# Nanobody recognition of a bacterial Rieske domain-containing protein

Target, a Rieske domain-containing protein from bacteria: MIERSEALRSKPVGKAAGESTVRIDLGTPSEVRARLPFCINFAGNTWRLCAVDDELVVHDAVCPHALGPLVDEPTEAEQPGQVECPWHGFRFDVRTGRSSDGRRLRLRTPPRLVEDTASGTLTLVMR

Starting nanobody, numbered sequentially along the chain: QVQLVESGGGLVQTGDSLRLSCAASGRTISDLGMGWFRQAPGKERELVAAIYWIFGRIYYADFAKGRFTISRDNAKNMLYLRMSSLKPEDTAVYYCAASIVLNNSRKAEYYDYWGQGTQVTVSS

The predicted pose of the binder on its target:
Amino acid sequence: MIERSEALRSKPVGKAAGESTVRIDLGTPSEVRARLPFCINFAGNTWRLCAVDDELVVHDAVCPHALGPLVDEPTEAEQPGQVECPWHGFRFDVRTGRSSDGRRLRLRTPPRLVEDTASGTLTLVMR
Amino acid sequence: QVQLVESGGGLVQTGDSLRLSCAASGRTISDLGMGWFRQAPGKERELVAAIYWIFGRIYYADFAKGRFTISRDNAKNMLYLRMSSLKPEDTAVYYCAASIVLNNSRKAEYYDYWGQGTQVTVSS
């Protein structure tokens, strides 16, 4: 999920003054991709970045069941873009955050990954 | 910006123990991937040990396993490396390093912040 940030940077008209938006610069797309997969603490939570079919994806790195790590892909994944908690085997789709194993849990909504068109860098953004 | 300052290096004898400290400022170390690297004369920097946020996960280089212990004190914002059973081949400048990413621990190029280093010399 990559979104160019032209609306955030080139058009400040109409945005509420003082709205708190937090952001962190991750570097250029090539620098980010060279590091994948990785986690980062941002906006009070831990997030994971990975690639699924060459698309950059951000998802919650913490399992909602018992707070285990969502940093591994299952070895027998039925489809690309799943992560599995090693504690109790909960699996999630990294794009939607929904359970992919028939259980009824959801991951927290991730920050947006946007490209700063002026600098060409990728940034995580959260309100 | 993160600043890292190492201390605790010095001249010791084979078999001695030594504790290196790294004082971090600018960010809490609980938000950083952190590690220790070393560089002997004429060699490239090499990872000694790393600690990540994810569940206290720790990596040690083969030469460090069983002899070195990495730890941190979040309240003091300090990273430590306790080195025991020191050998002359452990002689090097030891560097504290930190990254904003939590999973890129083994390659020096993935660390964003570095201390100035502290010399450890182990005599035979």

Nothing was measured at the bench; all structures and effects on binding are computed predictions.

## Round 1

F55L + N103D + Y110R was predicted to weaken binding greatly. In the starting nanobody, Phe55 of CDR2 lay against target Gly68 and Pro69, and Asn103 of CDR3 against target Phe38. Tyr110, also in CDR3, packed on target Arg35 and hydrogen-bonded with Ala34 and Arg35. The variant had no reliable pose, perhaps because it lost aromatic surface and put a positive charge beside Arg35. The starting design remained the parent sequence.

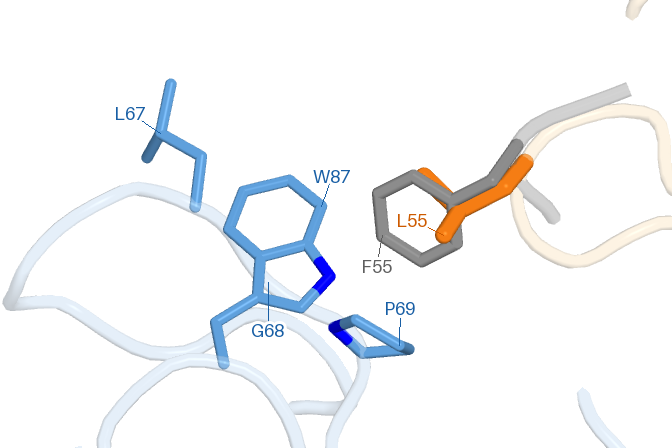
F55L laid onto the parent's pose near target Leu67, Gly68, Pro69 and Trp87, with the old side chain gray, the new one orange and target residues blue. In every panel, a dashed line is a polar contact in that particular model; some don't hold up in repeat predictions, and the text doesn't count them.

## Round 2

The D31E + I54W + V101F variant was predicted to bind better and became the parent sequence. In CDR1, Glu31 stayed against target Asn41, though its hydrogen bond was now described by a backbone contact. Ile54 had lacked a consistent partner, whereas Trp54 reached target Thr46 and Val62. Phe101 kept the valine's contacts with target Arg35 and Phe38 and extended to Leu26. The larger rings plausibly buried more nonpolar surface, but no single replacement could be credited.

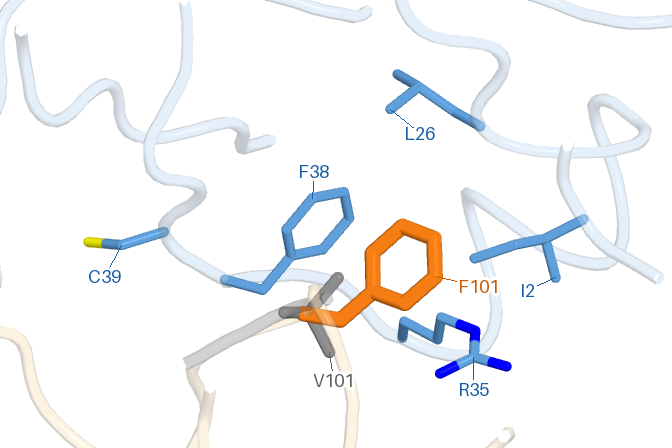
V101F with target Leu26, Arg35, Phe38 and Cys39.

## Round 3

F55L + F101W + L102F was computed to be highly unfavorable. The nanobody's Leu102 had packed on target Cys39 and Ile40, while its main chain hydrogen-bonded to that of Cys39, as in a β-sheet. Enlarging both it and Phe101 may have crowded this pairing, and Leu55 offered no ring to target Pro69. No dependable pose emerged.

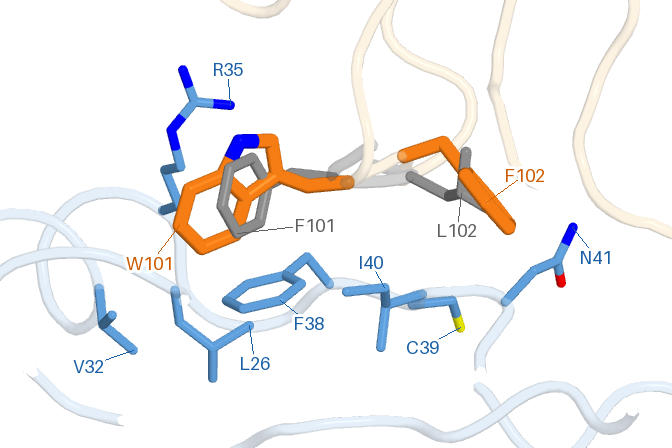
F101W and L102F with target Leu26, Arg35, Phe38, Cys39 and Ile40.

## Round 4

With F101W + L102E + N103F, the nanobody was predicted to bind much worse. The parent's Asn103 hydrogen-bonded to the backbone of target Arg35, which a phenylalanine side chain cannot do. Glu102 would also bring a charge against nonpolar target Cys39 and Ile40. Either change, or the bulk of Trp101, could explain why the variant could not be placed reliably.

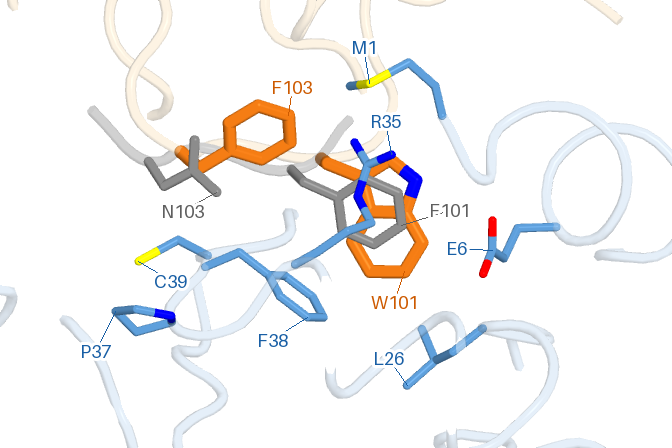
F101W and N103F with target Leu26, Arg35, Pro37 and Phe38.

## Round 5

E31R + L102N + N103Y was predicted to weaken binding sharply, and its pose was uncertain. Arg31 reversed the charge next to target Asn41, and Tyr103 put a large ring where a small amide had met the target backbone. Asn102 was close to leucine in size but polar, probably a poor match for target Cys39 and Ile40.

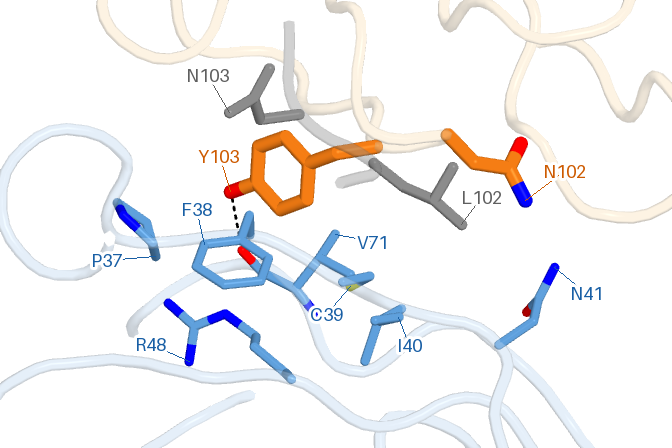
N103Y and L102N with target Phe38, Cys39, Ile40 and Asn41.

## Round 6

The combination L102Q + Y110K + D112G was computed to be strongly unfavorable. The parent held target Arg35 through packing by Tyr110 and a salt bridge from Asp112. Removing both the ring and the acid, while adding a lysine, probably made this part of CDR3 inhospitable to arginine. Gln102 also added polarity beside target Ile40. No stable arrangement was found.

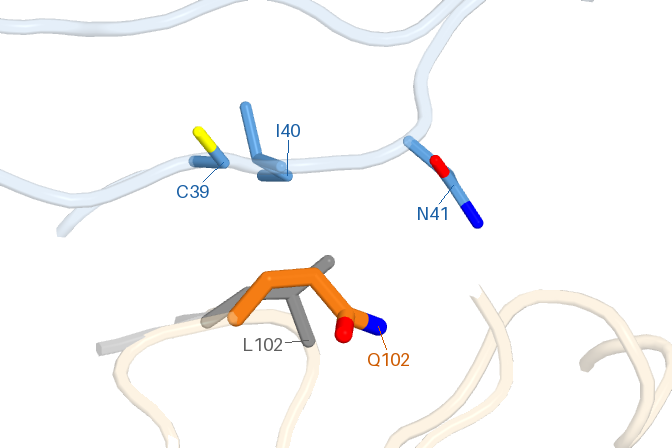
L102Q with target Cys39, Ile40 and Asn41.

## Round 7

The W54N + I100Y + D112Y variant was predicted to bind far worse and had no convincing pose. Asn54 offered much less surface to target Thr46 and Val62, and Tyr112 could not form a salt bridge with Arg35. The parent's Ile100, in CDR3, rested on target Ile24 and Ile40, an aliphatic patch that may not have accommodated tyrosine.

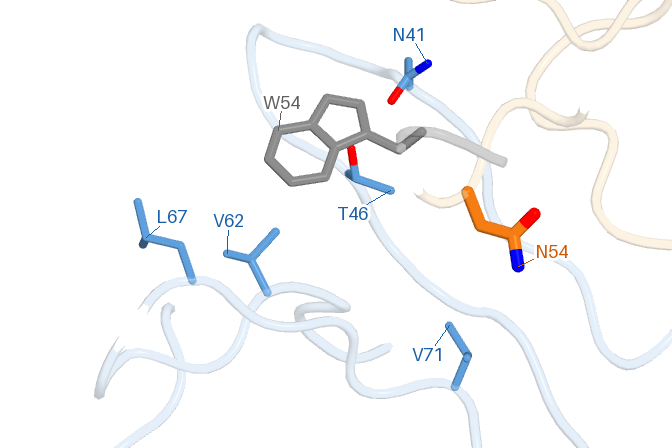
W54N laid onto the parent's pose near target Thr46, Val62 and Leu67.

## Round 8

W54S + L102W + N103E was predicted to weaken binding severely. It removed the large ring facing target Thr46 and Val62 and introduced one beside the backbone pairing with Cys39, where space may have been limited. Glu103, unlike asparagine, had no side-chain hydrogen to donate to a backbone carbonyl. The complex was left undefined.

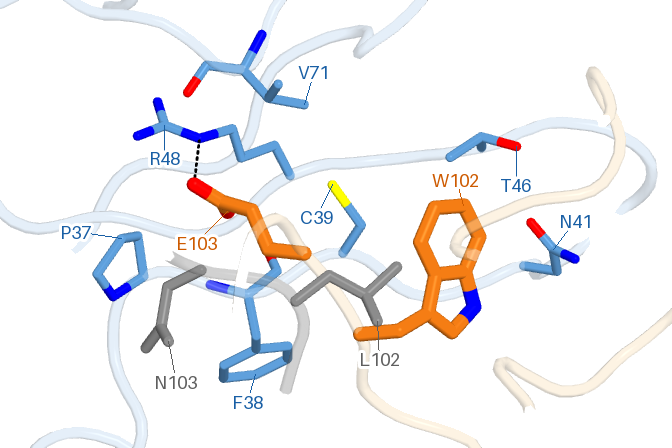
L102W and N103E with target Pro37, Phe38, Cys39 and Asn41.

## Round 9

A nanobody carrying S30Q + I100F + E109K was predicted to bind much worse, with no trustworthy pose. Ser30 had made a backbone hydrogen bond with target Asn41, and Glu109 had only grazed Arg35, so these contacts explained little. Phe100 may have fitted poorly against target Ile24 and Ile40, or Lys109 may have repelled Arg35.

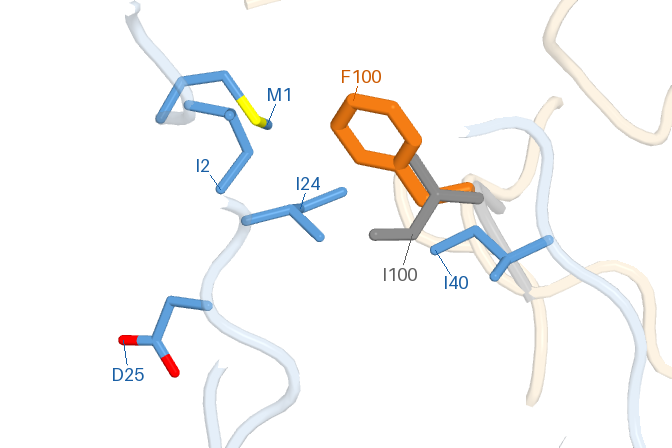
I100F with target Ile2, Ile24, Asp25 and Ile40.

## Round 10

R27Q + F55Y + I100R was computed to be very unfavorable. Arg27 of CDR1 had made only glancing contact with target Ile24 and Asn41. The other replacements brought polarity to packing sites: a hydroxyl near target Gly68 and Pro69, and a charge near Ile24 and Ile40. The cost of burying such groups could account for the lack of a settled pose.

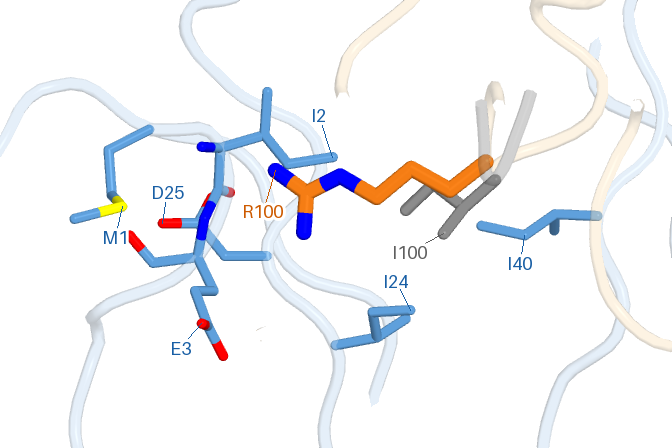
I100R laid onto the parent's pose near target Ile24, Asp25 and Ile40.

## Round 11

W54I + F55G + F101I was predicted to weaken binding drastically. These replacements stripped aromatic rings from both CDR2 and CDR3, and Gly55 left no side chain to cover target Pro69. The starting design had held a pose with Ile54 and Val101, which made Gly55 a likely contributor to the loss of one here, although it was not tested alone.

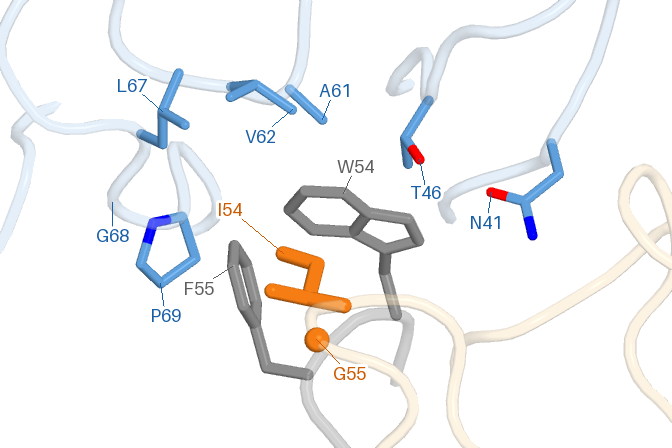
W54I and F55G with target Thr46, Val62, Gly68 and Pro69.

## Round 12

Despite its conservative chemistry, L32I + F55Y + F101L was predicted to bind far worse. The nanobody's Leu32 had no persistent target contact. Tyr55 added a hydroxyl near target Pro69, and Leu101 gave up the ring against Leu26, Arg35 and Phe38. The contacts did not readily explain why such modest changes left no credible pose.

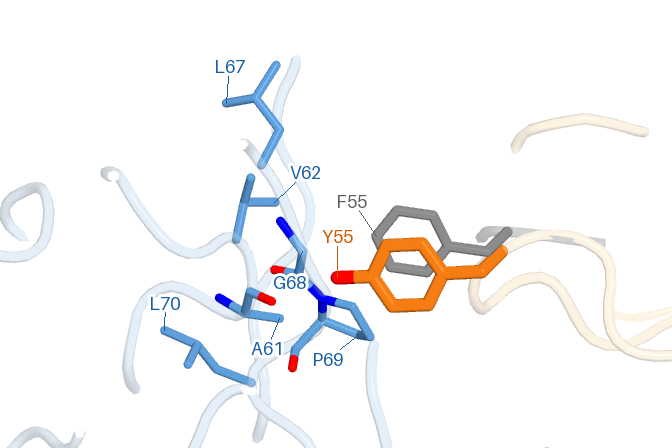
F55Y laid onto the parent's pose near target Leu67, Gly68, Pro69 and Leu70.

## Round 13

F55M + F101T + L102K was computed to be deeply unfavorable, and the variant could not be positioned with confidence. Methionine lacked the flat face that Phe55 had offered target Pro69, and Thr101 was probably too short to reach Leu26. Lys102 carried a charge into the region of target Cys39 and Ile40.

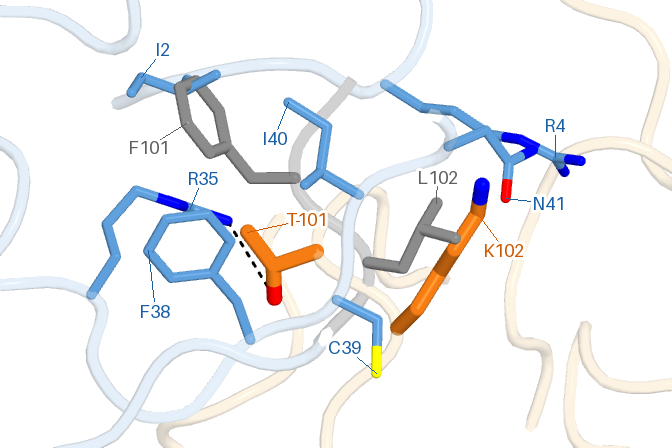
F101T and L102K with target Arg35, Phe38, Cys39 and Ile40.

## Round 14

The replacements I100A + L102R + D112T were predicted to weaken binding greatly. The parent's Ile100 and Leu102 both touched target Ile40, so shortening one and charging the other probably dismantled a shared hydrophobic contact. Thr112 also lacked the charge to pair with target Arg35. No reliable complex resulted.

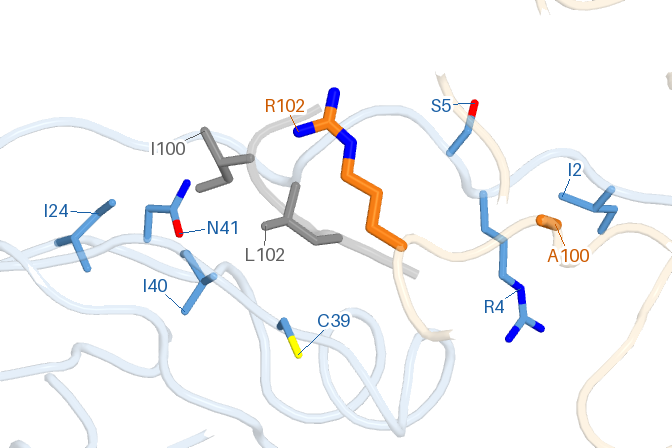
L102R and I100A with target Ile24, Cys39, Ile40 and Asn41.

## Round 15

W54I + L102V + N104W was predicted to bind worse, though it retained a defined pose. Ile54 touched target Cys39 and Thr46 but no longer Val62. Val102 preserved the main-chain hydrogen bond with Cys39 while losing leucine's packing on Cys39 and Ile40.

In CDR3, Trp104 reached target Val71, where asparagine had had no regular partner. The nanobody's Trp53 also gained contact with target Ile40 and Asn41, and Phe101 with Ile40. These additions apparently did not compensate for the smaller side chains at 54 and 102, and the round 2 design remained the parent sequence.

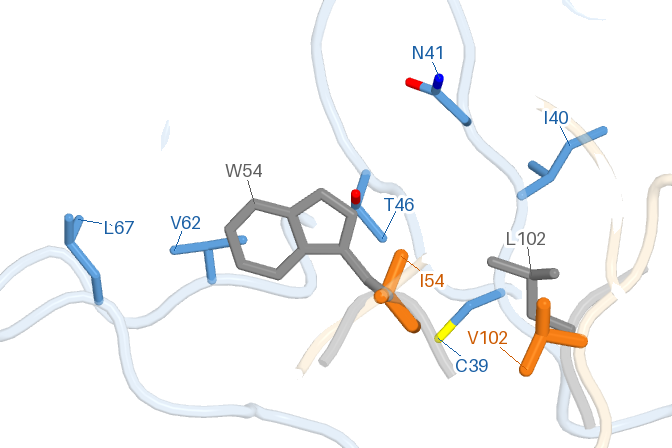
W54I and L102V with target Cys39, Ile40, Thr46 and Val62.

## Round 16

F55L + L102N + Y110Q was computed to be strongly unfavorable and gave no clear pose. It removed the rings lying on target Pro69 and Arg35 and again placed an amide against Cys39 and Ile40. Gln110 was uncharged, suggesting that packing, as well as charge, might matter beside Arg35, although the accompanying replacements prevented a firm conclusion.

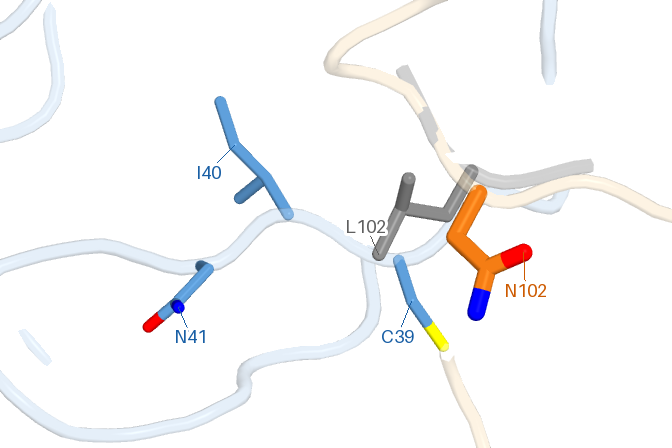
L102N with target Cys39, Ile40 and Asn41.

## Round 17

The F101I + N103I + Y110R variant was predicted to bind much worse. Each replacement altered a partner of target Arg35. Ile101 lacked the ring that had packed on it, Ile103 could not make a side-chain hydrogen bond to its backbone, and Arg110 set like charges together. That combined disruption plausibly explained the unresolved pose.

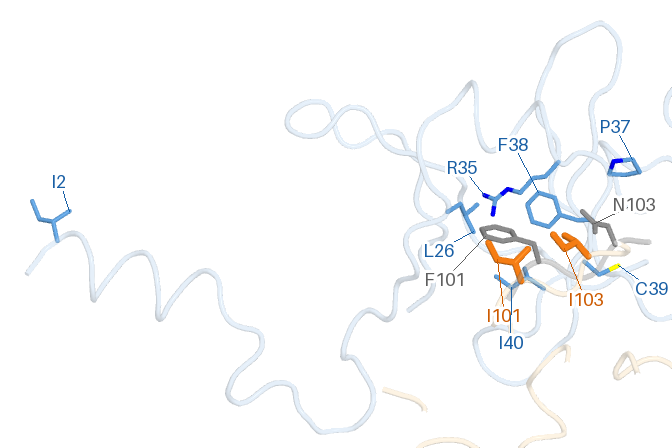
F101I and N103I with target Leu26, Arg35, Pro37 and Phe38.

## Round 18

R27Y + W53E + L102M was predicted to strengthen binding greatly and became the parent sequence. Met102 kept both the main-chain hydrogen bond to target Cys39 and the packing on Cys39 and Ile40, a role that suits a flexible nonpolar chain. Tyr27 made no lasting target contact. In CDR2, Glu53 only brushed target Cys39 and Val71, whereas Trp53 had packed on Cys39.

Elsewhere, the nanobody's unchanged Arg57 formed a salt bridge with target Asp72, and Ile100 lost contact with Ile24. Removing the bulk of Trp53 may have let CDR2 settle differently, but the replaced residues' own contacts did not explain the gain, and none was tested alone.

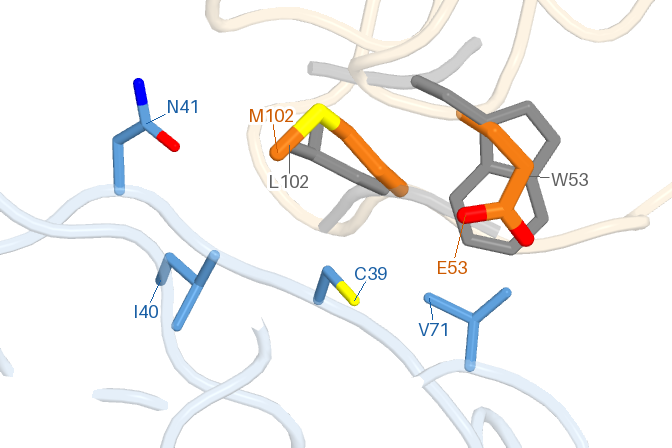
L102M and W53E with target Cys39, Ile40, Asn41 and Val71.

## The resulting design

The round 18 design was the best overall and was predicted to bind far better than the starting nanobody, with a confidently modelled interface. It carried D31E + I54W + V101F from round 2 together with R27Y + W53E + L102M.

Final sequence: QVQLVESGGGLVQTGDSLRLSCAASGYTISELGMGWFRQAPGKERELVAAIYEWFGRIYYADFAKGRFTISRDNAKNMLYLRMSSLKPEDTAVYYCAASIFMNNSRKAEYYDYWGQGTQVTVSS

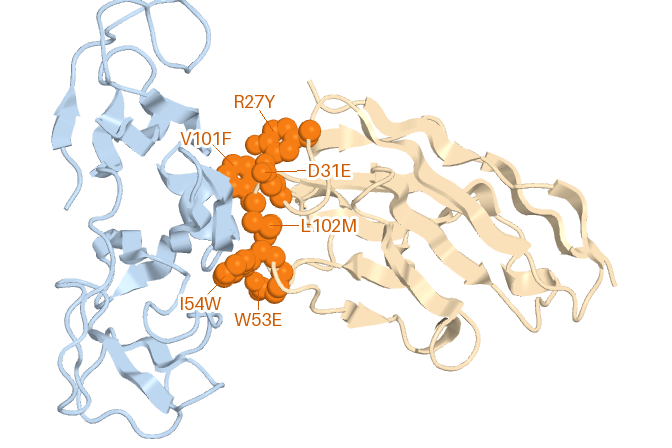
The whole final complex, with the target pale blue, the nanobody pale orange and side chains that differ from the start as orange spheres.

## What the predictions favored

Because replacements always came in groups, the preferences at individual positions were inferences. The predictions favored a CDR3 paired with the target strand at Cys39, with methionine or leucine at nanobody position 102 to cover Cys39 and Ile40. Valine kept the backbone bond without the packing. Beside it, the favored design had aliphatic Ile100 on target Ile40, and Phe101 against Leu26, Arg35, Phe38 and Ile40.

Target Arg35 was best served by complementary partners: the small amide of Asn103 for its backbone, the ring of Tyr110 for packing, and the acid of Asp112 for its charge. In CDR2, the predictions favored a broad Trp54 across target Cys39, Thr46, Ala61, Val62 and Pro69, with Phe55 on Pro69 and basic Arg57 opposite Asp72. Glu31 of CDR1 rested on target Asn41, while nanobody positions 27 and 53 tolerated large changes in chemistry.

The changes to avoid, on these predictions, were polar, charged or aromatic side chains at 102, added positive charge near target Arg35, and smaller residues in place of Trp54 or Phe101. Every variant that replaced Phe55, Ile100, Asn103, Tyr110 or Asp112 also lost its defined pose, so the predictions favored leaving those residues intact.